User: How does this antibody Fv sit on its target, a bacterial DUF3791 domain-containing protein?

Target: MTANPILLQKKYSRVIECFAKQQGLSLDAALDFFYHSQVYQLIRDGVSDMHCMSDAYLAEELKQEYEEKVPVNEVVKEKTK

Starting design: VH: QVQLVQSGAEVKKPGSSVKVSCKASGGRSKRKLFSWVRQAPGQGLEWMGWILLENGNTNYAQKFQGRVIITADESSNTAYMELNSLKSEDTAVYYCAKLSYLPLPGGSLRLLWDFDIWGQGTMVTVSS VL: DIVLTQTPLSLPVSLGDQASISCRSSQSLLGSNGENQLHWYLQKPGQSPKLLIYKASNRASGVPDRFSGSGSGTDFTLKISRVEAEDLGVYFCSQTGYDLSMTFGAGTKLELK

Predicted structure:
């Protein structure tokens, strides 16, 4: 079961912004991580109505995936080069 | 990179117990499922049980129910497997494996297979 | 009790050959969400098992595209399009239950002729 595409796109934007702010990441870095994440795939594919969860809930699960994948000493916050 | 490091090899007498540790270095998520799998010499893989790091919930294979105790310490990112009443048939390499998981609405867990990783194994030899 | 039956138990090959390994389950591994809970591991000599394929057909990160998985329900196949020396070892299929318990097949040894 999939949610309305327009509402999902807006949901993605809010989750990405929440995640980026929490982790101190550029929006580009947060966007890249989100669209390669398992959290995104579950929301996109309508698994267990994940698309109905709050933005903060989804950002927390994205944070957990990020923290497992990206070690602290390899965190790169890219702003402008 | 995430790495699982297990405690060293052990030689045990029948009737005794062994406790093997498995420390995850790297990876900061509390959403870890640690699984214990053993392999007798020249044999296949045998699942023993799992533990969730975050809350300590366990599930044991029926064969080992009553003999195995799996525990975890979230603060040290470490899981433990204790096997009691050892027999010569328990001689094996004991592996820990870790998967991340994502809790779903309704209480079930979705395993994140991109995060599957195995420790180096711990040889346990049970001999009289 | 789910039983996984692998065939063959030993598969002699020459480098560059195509190889095919079968795993048959005593019960369907197709979940209600349309995903098959069947996975493939390689254990090279002296090493821990390493995940190759999860949920029947998804390659794990870093696994070369010469590995492919297929099948659904009770019958599953792992194929290697061109065997390389680093592919030698024992291949295990595995299943996960709803309680996240695991079962392993007996293994298929891929070895040089």
């Amino acid at each position: 079961m999939t949610a309305n595409p327009i509402l999902l796109q807006k949901k993605y934007s809010r989750v990405i912004e929440c995640f980026a702010k929490q982790q101190g990441l550029s929006l580009d870095a947060a966007l890249d991580f989100f669209y390669h994440s398992q959290v995104y795939q579950l929301i996109r594919d309508g698994v267990s109505d994940m698309h109905c969860m709050s933005d903060a809930y989804l950002a927390e699960e994205l944070k957990q995936e990020y923290e497992e994948k990206v070690p602290v000493n390899e965190v790169v916050k890219e702003k402008t080069k | 990179q995430v790495q699982l490091v297990q405690s060293g090899a052990e030689v045990k007498k029948p009737g005794s117990s062994v406790k093997v540790s498995c420390k995850a270095s790297g990876g900061r998520s509390k959403r870890k499922l640690f699984s214990w799998v053993r392999q007798a010499p020249g044999q296949g893989l045998e699942w023993m049980g799992w533990i969730l790091l975050e809350n300590g919930n366990t599930n044991y294979a029926q064969k080992f129910q009553g003999r195995v105790i799996i525990t975890a310490d979230e603060s040290s990112n470490t899981a433990y497997m204790e096997l009691n009443s050892l027999k010569s048939e328990d001689t094996a390499v004991y592996y820990c494996a870790k998967l991340s998981y994502l809790p779903l609405p309704g209480g079930s867990l979705r395993l994140l297979w991109d995060f599957d990783i195995w420790g180096q194994g711990t040889m346990v030899t049970v001999s009289s | 009790d789910i039983v996984l039956t692998q065939t063959p138990l030993s598969l002699p090959v020459s480098l560059g050959d195509q190889a095919s390994i079968s795993c048959r389950s005593s019960q369907s591994l197709l979940g209600s969400n349309g995903e098959n809970q069947l996975h493939w591991y390689l254990q090279k000599p002296g090493q821990s098992p390493k995940l190759l394929i999860y949920k029947a057909s998804n390659r794990a990160s870093g696994v070369p595209d010469r590995f492919s998985g297929s099948g659904s329900g009770t019958d599953f196949t792992l194929k290697i399009s061109r065997v390389e020396a680093e592919d030698l070892g024992v291949y295990f299929c595995s299943q996960t239950g709803y309680d996240l318990s695991m079962t392993f097949g007996a293994g298929t040894k891929l070895e040089l002729k």

Advisor: It sits on two heavy-chain loops, with residues numbered sequentially along each chain. CDR-H1 faces an acidic target helix: heavy Arg28, Arg31 and Lys32 form salt bridges with Glu67, Glu61 and Glu68 respectively, while heavy Ser29 and Lys30 hydrogen-bond to Gln64. In CDR-H3, heavy Lys98 also pairs with target Glu68, and Phe115 lies against Glu65, Glu68 and Lys69. The stretch from heavy Leu102 to Leu112 covers a more hydrophobic target surface, including Val39, Leu42, Met50 and Met53.

All structures and binding effects here are computed, so they are presumably reasonable guesses, not measurements.

User: Consider heavy p.Arg110Ile. Does it raise, lower or preserve binding?

Advisor: It raises predicted binding, and this variant becomes the parent, the best design so far. Both side chains rest on target Leu42 from CDR-H3, but an uncharged one may suit that nonpolar neighbor better. The loop also adjusts: the backbones of heavy Trp113 and Asp114 gain hydrogen bonds to target Gln38, while heavy Leu102 leaves Val39 and Leu42, and heavy Leu104 leaves Met50.

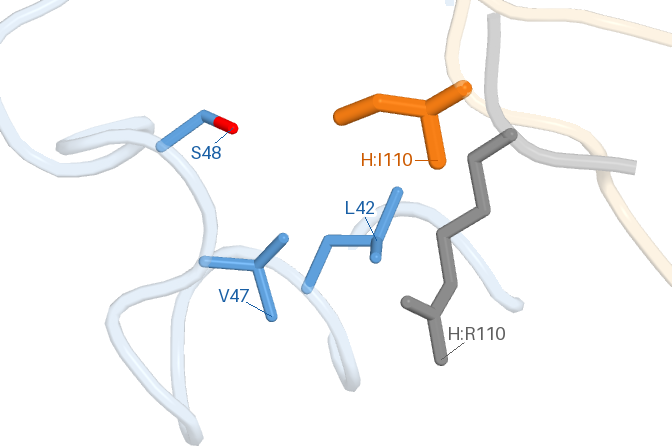
Heavy p.Arg110Ile near target Leu42, Val47 and Ser48, with the old side chain gray, the new one orange and target residues blue. Only one of the repeated predictions is pictured each time, with dashes for its possible hydrogen bonds; the text goes by what most predictions agree on, which may be fewer bonds.

User: How should heavy p.Leu112Val rank against the parent?

Advisor: Below it in predicted binding, so leucine stays. Valine still touches target Gln38, but the new backbone hydrogen bonds from heavy Trp113 and Asp114 disappear. The shorter, branched side chain probably shifts this part of CDR-H3.

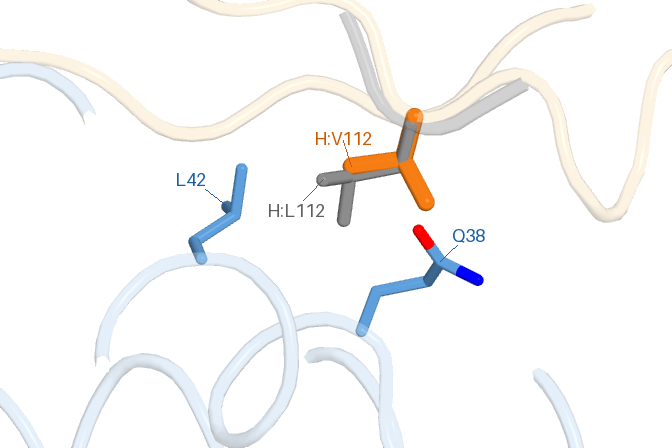
Heavy p.Leu112Val beside target Gln38 and Leu42.

User: Assuming heavy p.Leu102Ser were built, would it beat the parent?

Advisor: Probably not; it is predicted to fall far short. In the parent, this CDR-H3 leucine nestles against target Met50, Tyr57 and Glu61. The variant has no reliable placement, plausibly because small, polar serine cannot fill that space.

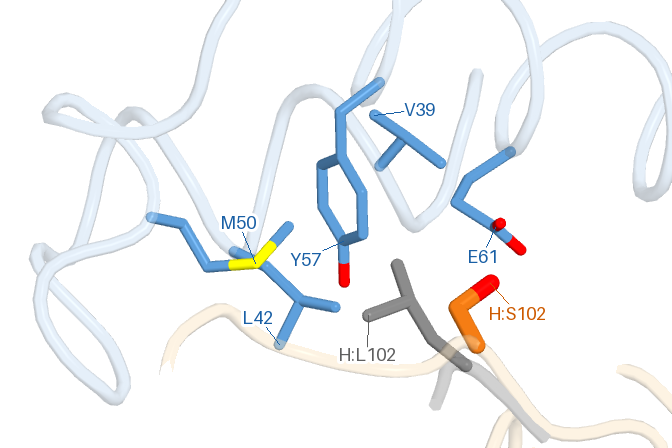
Heavy p.Leu102Ser, laid onto the parent's pose, near target Met50, Tyr57 and Glu61.

User: Is binding diminished by heavy p.Gly27Ser?

Advisor: Yes, in the prediction, and the binding position becomes uncertain. This CDR-H1 glycine only grazes target Glu67 and Glu68, so its contacts explain little. The loop may need glycine's backbone freedom or its lack of bulk.

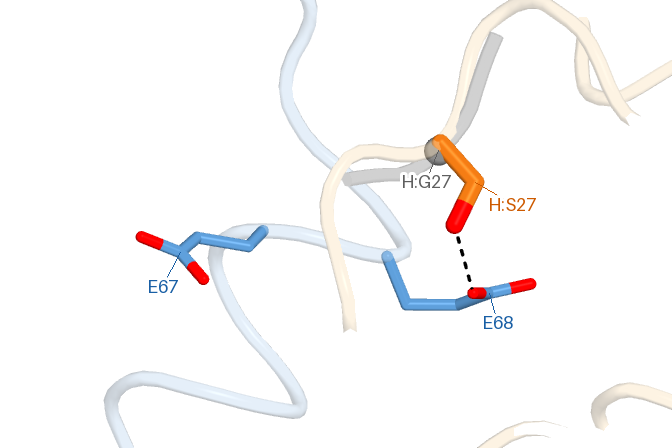
Heavy p.Gly27Ser next to target Glu67 and Glu68.

User: Would heavy p.Gly27Phe make a stronger or weaker binder?

Advisor: Much weaker, as modelled, with no dependable pose. An aromatic ring costs more than serine does, which suggests there is little room beside target Glu67 and Glu68. The parent keeps its glycine.

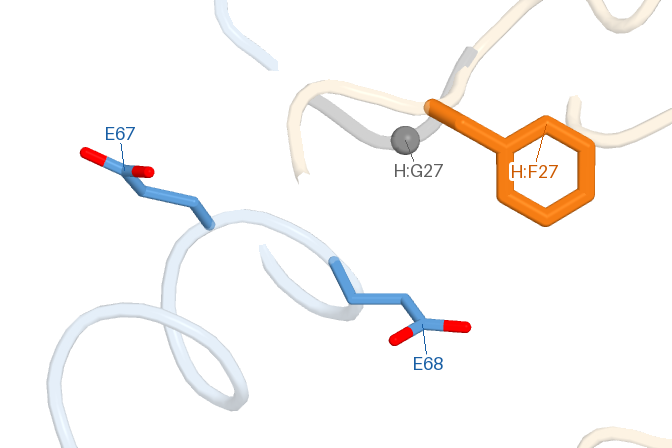
Heavy p.Gly27Phe next to target Glu67 and Glu68.

User: Imagine the parent with only heavy p.Pro105Gln changed. How would its affinity compare?

Advisor: Its expected affinity is far lower. Proline leans on target Met53, and the glutamine variant cannot be placed with confidence. A flexible, polar side chain likely sacrifices both a compact nonpolar contact and a constraint on the bend of CDR-H3.

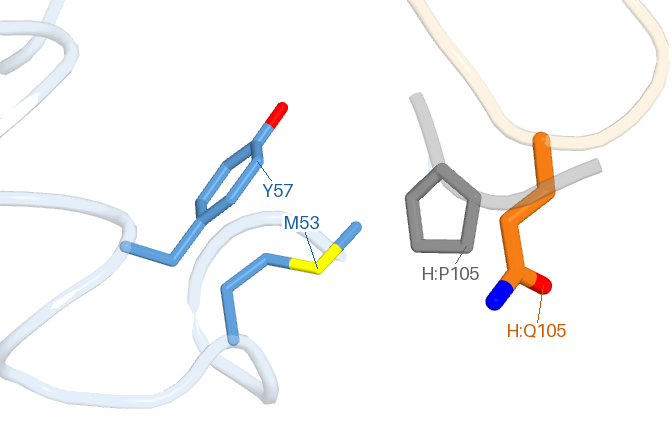
Heavy p.Pro105Gln near target Met53 and Tyr57.

User: What does heavy p.Lys98Arg do to binding?

Advisor: It lowers predicted binding. Lysine, at the base of CDR-H3, forms a salt bridge with target Glu68. Arginine keeps the charge, yet the pose becomes doubtful, so its broader tip may fit this site less well.

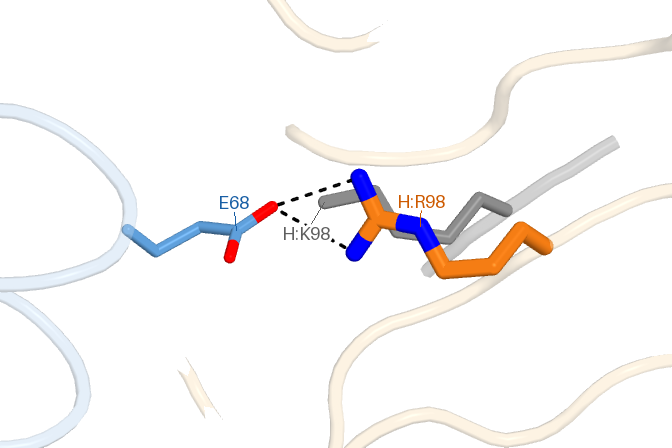
Heavy p.Lys98Arg facing target Glu68.

User: Where does heavy p.Ser29Thr rank?

Advisor: Far below the parent in predicted binding. This CDR-H1 serine hydrogen-bonds to target Gln64 and lies against Glu68, bonding to it through the backbone. Threonine retains the hydroxyl but yields no settled pose, suggesting that even an extra methyl crowds the site.

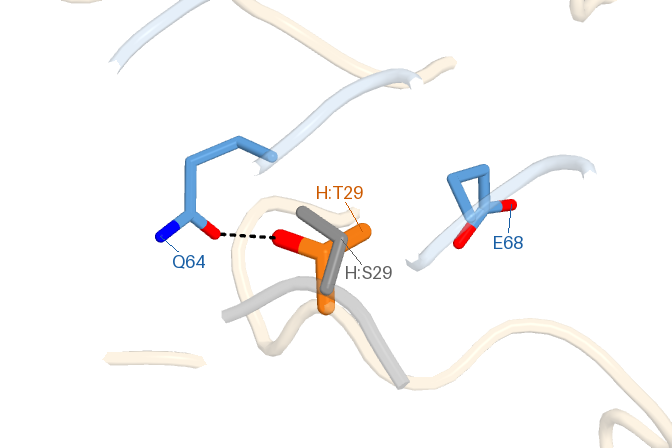
Heavy p.Ser29Thr beside target Gln64 and Glu68.

User: Would heavy p.Phe115Lys outperform the parent?

Advisor: Most likely, yes: predicted binding improves, and it becomes the parent. Phenylalanine lies against target Glu65, Glu68 and Lys69, whereas lysine makes no lasting contact. Neighboring heavy Asp114 gains a salt bridge with Lys69, though it also comes near the like-charged Glu65, and the backbone bonds from heavy Trp113 and Asp114 to Gln38 are lost. The benefit may come from that new bridge, or from added positive charge near an acidic helix.

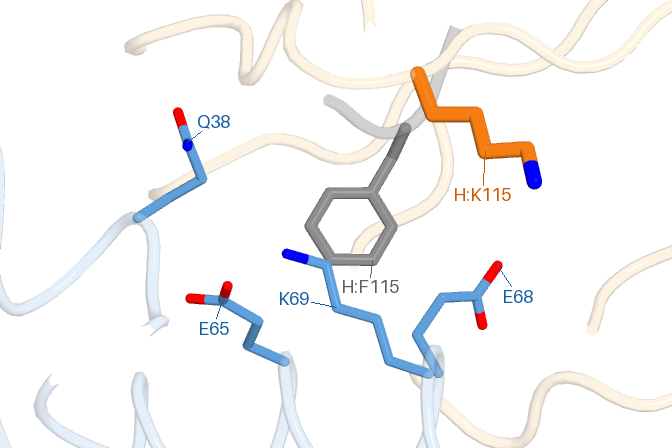
Heavy p.Phe115Lys near target Gln38, Glu65, Glu68 and Lys69.

User: Does heavy p.Lys30Thr + p.Arg31Gln + p.Pro105Tyr diminish binding?

Advisor: Yes, the computed drop is large, and the pose is unresolved. In the parent, heavy Lys30 and Arg31 touch target Gln64, Arg31 pairs with Glu61, and heavy Pro105 meets Met53. Removing positive charges opposite an acidic helix could hurt, as could replacing the proline, but their shares cannot be separated.

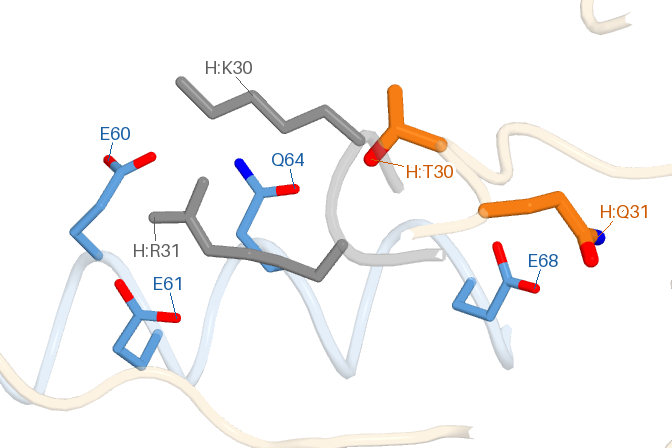
Heavy p.Lys30Thr + p.Arg31Gln, laid onto the parent's pose, near target Glu60, Glu61, Gln64 and Glu68.

User: With heavy p.Asp114Pro, would you call the binder stronger or weaker?

Advisor: Weaker, by prediction, so aspartate stays. Proline still touches target Gln38 and removes the like-charge encounter with Glu65, but it forfeits the salt bridge to Lys69. That bridge seems worth more than the repulsion costs, although proline may also strain the loop.

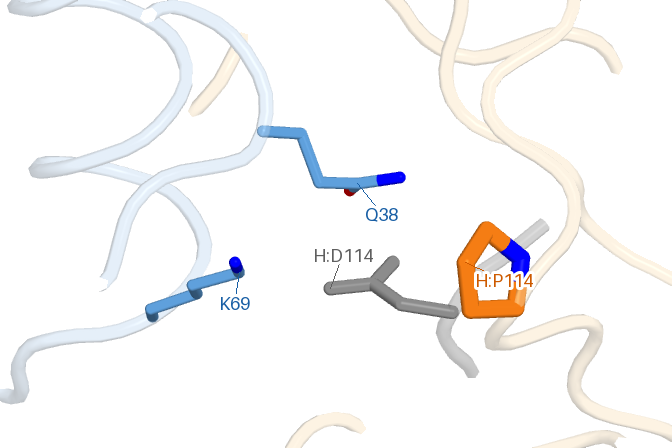
Heavy p.Asp114Pro beside target Gln38 and Lys69.

User: How would affinity compare with heavy p.Ser29Arg + p.Leu102His + p.Pro103Tyr?

Advisor: It is predicted to be far lower, with no trustworthy placement. In the parent, heavy Ser29 meets target Gln64 and Glu68, heavy Leu102 meets Met50, Tyr57 and Glu61, and heavy Pro103 touches Glu61 and makes a backbone hydrogen bond with Tyr57. Both loops are altered, so this result alone singles out no mutation.

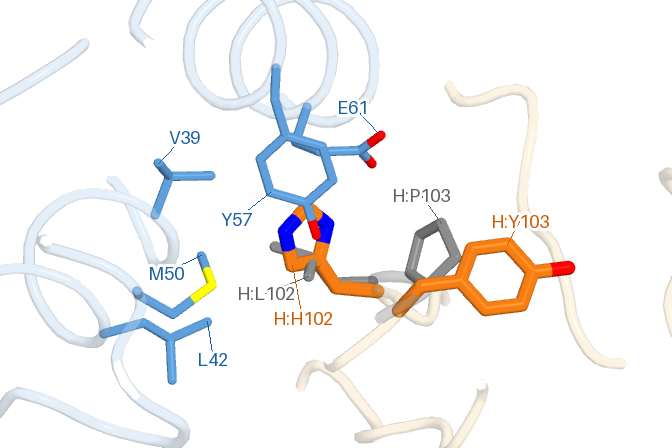
Heavy p.Leu102His + p.Pro103Tyr, laid onto the parent's pose, near target Met50, Tyr57 and Glu61.

User: Consider heavy p.Ser29Arg alone. Which way does binding move?

Advisor: Sharply down in the prediction, and the pose is again unclear. This mutation could therefore account for the preceding loss, though that does not clear its two partners. Positive charge might seem suited to target Glu68, but as with threonine, the space beside it and Gln64 appears too tight.

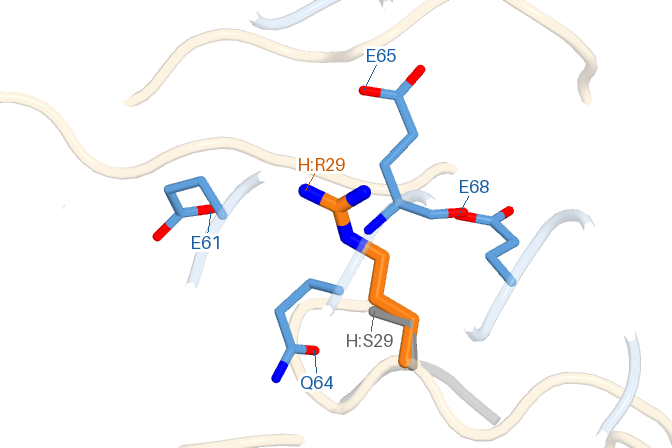
Heavy p.Ser29Arg among target Glu61, Gln64, Glu65 and Glu68.

User: How should heavy p.Pro103Lys + p.Ile110Asn + light p.Glu35Asn rank?

Advisor: Far above the parent in predicted binding, and all three mutations carry forward. Heavy Lys103 keeps the backbone hydrogen bond with target Tyr57 and adds one with Glu61. Heavy Asn110 touches Leu42 as isoleucine does, so that contact need not be hydrophobic. Light position 35, in CDR-L1, has no steady contact either way.

Elsewhere, heavy Ser100 settles against target Glu68, and heavy Leu102 against Gln38 and Val39. Heavy Val2 leaves Glu68, heavy Arg28 loses its backbone bond with Glu67, and heavy Ser29 loses its bond to Gln64. A reseated CDR-H3 and a more positive net charge may both help, but no single mutation can take the credit.

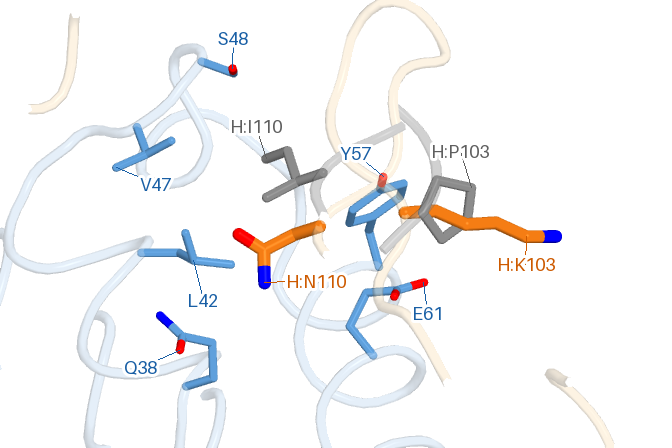
Heavy p.Pro103Lys + p.Ile110Asn near target Leu42, Tyr57 and Glu61.

User: Assuming heavy p.Leu102Gln were built, would it beat this parent?

Advisor: Probably not; predicted binding falls steeply, and no clear pose emerges. Leucine now sits against target Gln38, Val39 and Glu61. Glutamine is similar in size but polar, so together with the serine result it suggests that this position needs nonpolar bulk.

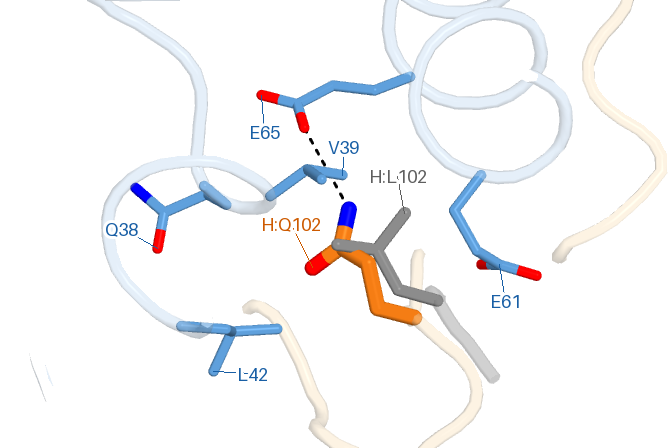
Heavy p.Leu102Gln near target Gln38, Val39 and Glu61.

User: Is binding diminished in the heavy p.Asn110Gly variant?

Advisor: Yes, as computed, so asparagine stays. It reaches target Leu42, while glycine holds no contact. Some side chain seems useful here, whether to cover Leu42 or to steady the loop.

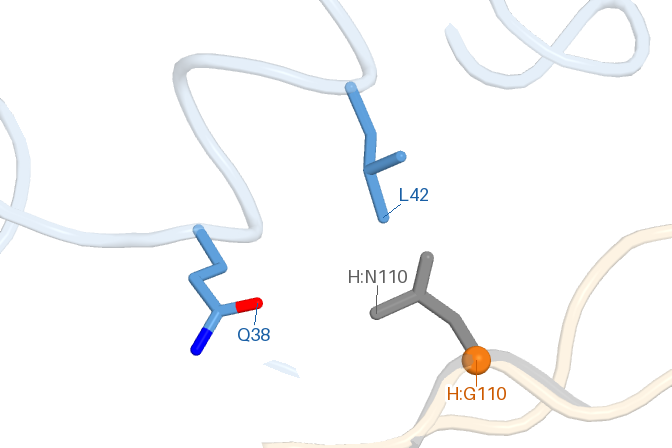
Heavy p.Asn110Gly near target Gln38 and Leu42.

User: Is heavy p.Arg28Thr + p.Lys103Pro + light p.Gln37Asn stronger or weaker?

Advisor: Much weaker in the model, with an uncertain placement. In the parent, heavy Arg28 lies along target Glu67 and Val72 and hydrogen-bonds to the backbone of Val70, a reach threonine probably lacks. Restoring heavy Pro103 may cost the backbone bond with Glu61. Light Gln37, in CDR-L1, has no regular contact. The loss belongs to the set as a whole.

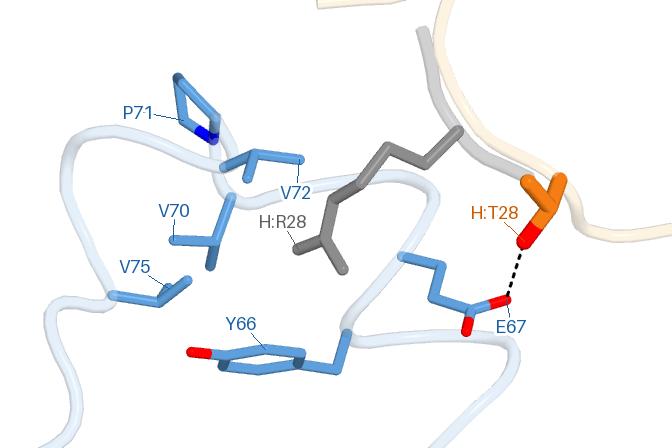
Heavy p.Arg28Thr near target Glu67, Val70 and Val72.

User: Imagine heavy p.Arg28Lys + p.Ser29Asp + p.Arg31Gly. How would its affinity compare?

Advisor: Far lower affinity is predicted, with no convincing pose. Lysine may not reproduce heavy Arg28's hold on target Val70, aspartate brings negative charge to where heavy Ser29 touches Glu68, and glycine cannot make heavy Arg31's salt bridge with Glu61. Any of these could contribute.

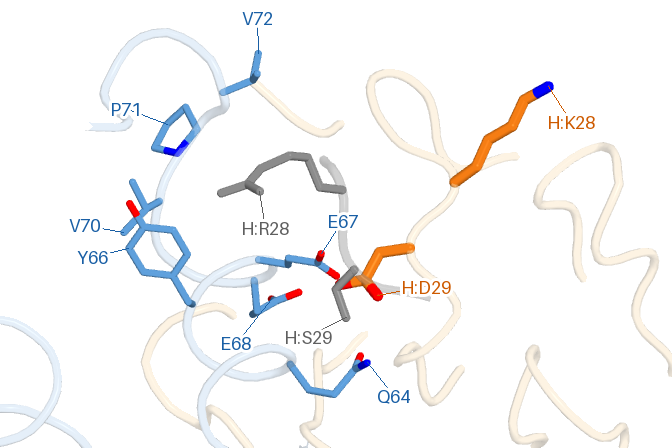
Heavy p.Arg28Lys + p.Ser29Asp, laid onto the parent's pose, near target Glu67, Glu68, Val70 and Val72.

User: Which design comes out best overall?

Advisor: The one that differs from the start by heavy p.Pro103Lys + p.Arg110Asn + p.Phe115Lys + light p.Glu35Asn. Its predicted binding is far better than the starting design's, and its modelled interface is confident.

Final design: VH: QVQLVQSGAEVKKPGSSVKVSCKASGGRSKRKLFSWVRQAPGQGLEWMGWILLENGNTNYAQKFQGRVIITADESSNTAYMELNSLKSEDTAVYYCAKLSYLKLPGGSLNLLWDKDIWGQGTMVTVSS VL: DIVLTQTPLSLPVSLGDQASISCRSSQSLLGSNGNNQLHWYLQKPGQSPKLLIYKASNRASGVPDRFSGSGSGTDFTLKISRVEAEDLGVYFCSQTGYDLSMTFGAGTKLELK

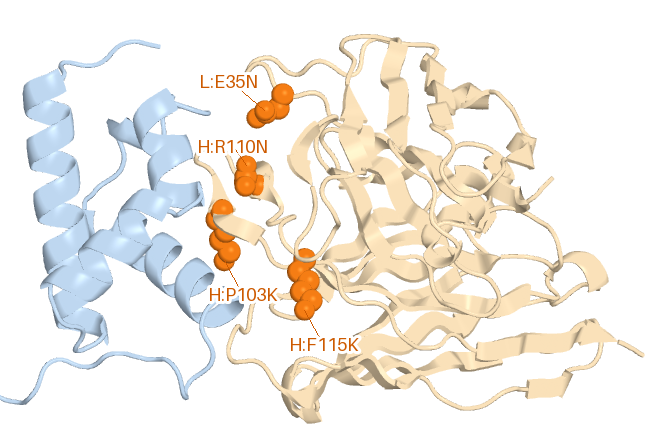
The whole final complex, with the target pale blue, the binder pale orange and side chains that differ from the start as orange spheres.

User: What does this target want from a binder?

Advisor: The predictions favor well-placed positive charge along its acidic helix, with heavy Arg31 at target Glu61 and heavy Lys98 at Glu68. Heavy Arg28 extends to Val70 and Val72, and heavy Asp114 meets Lys69. Where CDR-H1 runs close to the helix, they favor the small heavy Gly27 and Ser29.

On the adjoining surface, they favor nonpolar side chains: heavy Leu102 at target Val39, Leu104 and Pro105 around Met50, and Leu112 at Gln38. Heavy position 110 does best with an uncharged side chain that reaches Leu42. Lysine is favored over phenylalanine at heavy 115, while heavy Lys103, with its backbone bonds to Tyr57 and Glu61, is supported only in combination. The light chain adds just Asn33 against target Val47.

They argue against enlarging heavy 27 or 29, putting polar residues at 102, replacing Pro105 or Asp114, and shortening 110 or 112 to glycine or valine respectively. Even lysine to arginine at heavy 98 is disfavored, so fit appears to matter alongside charge.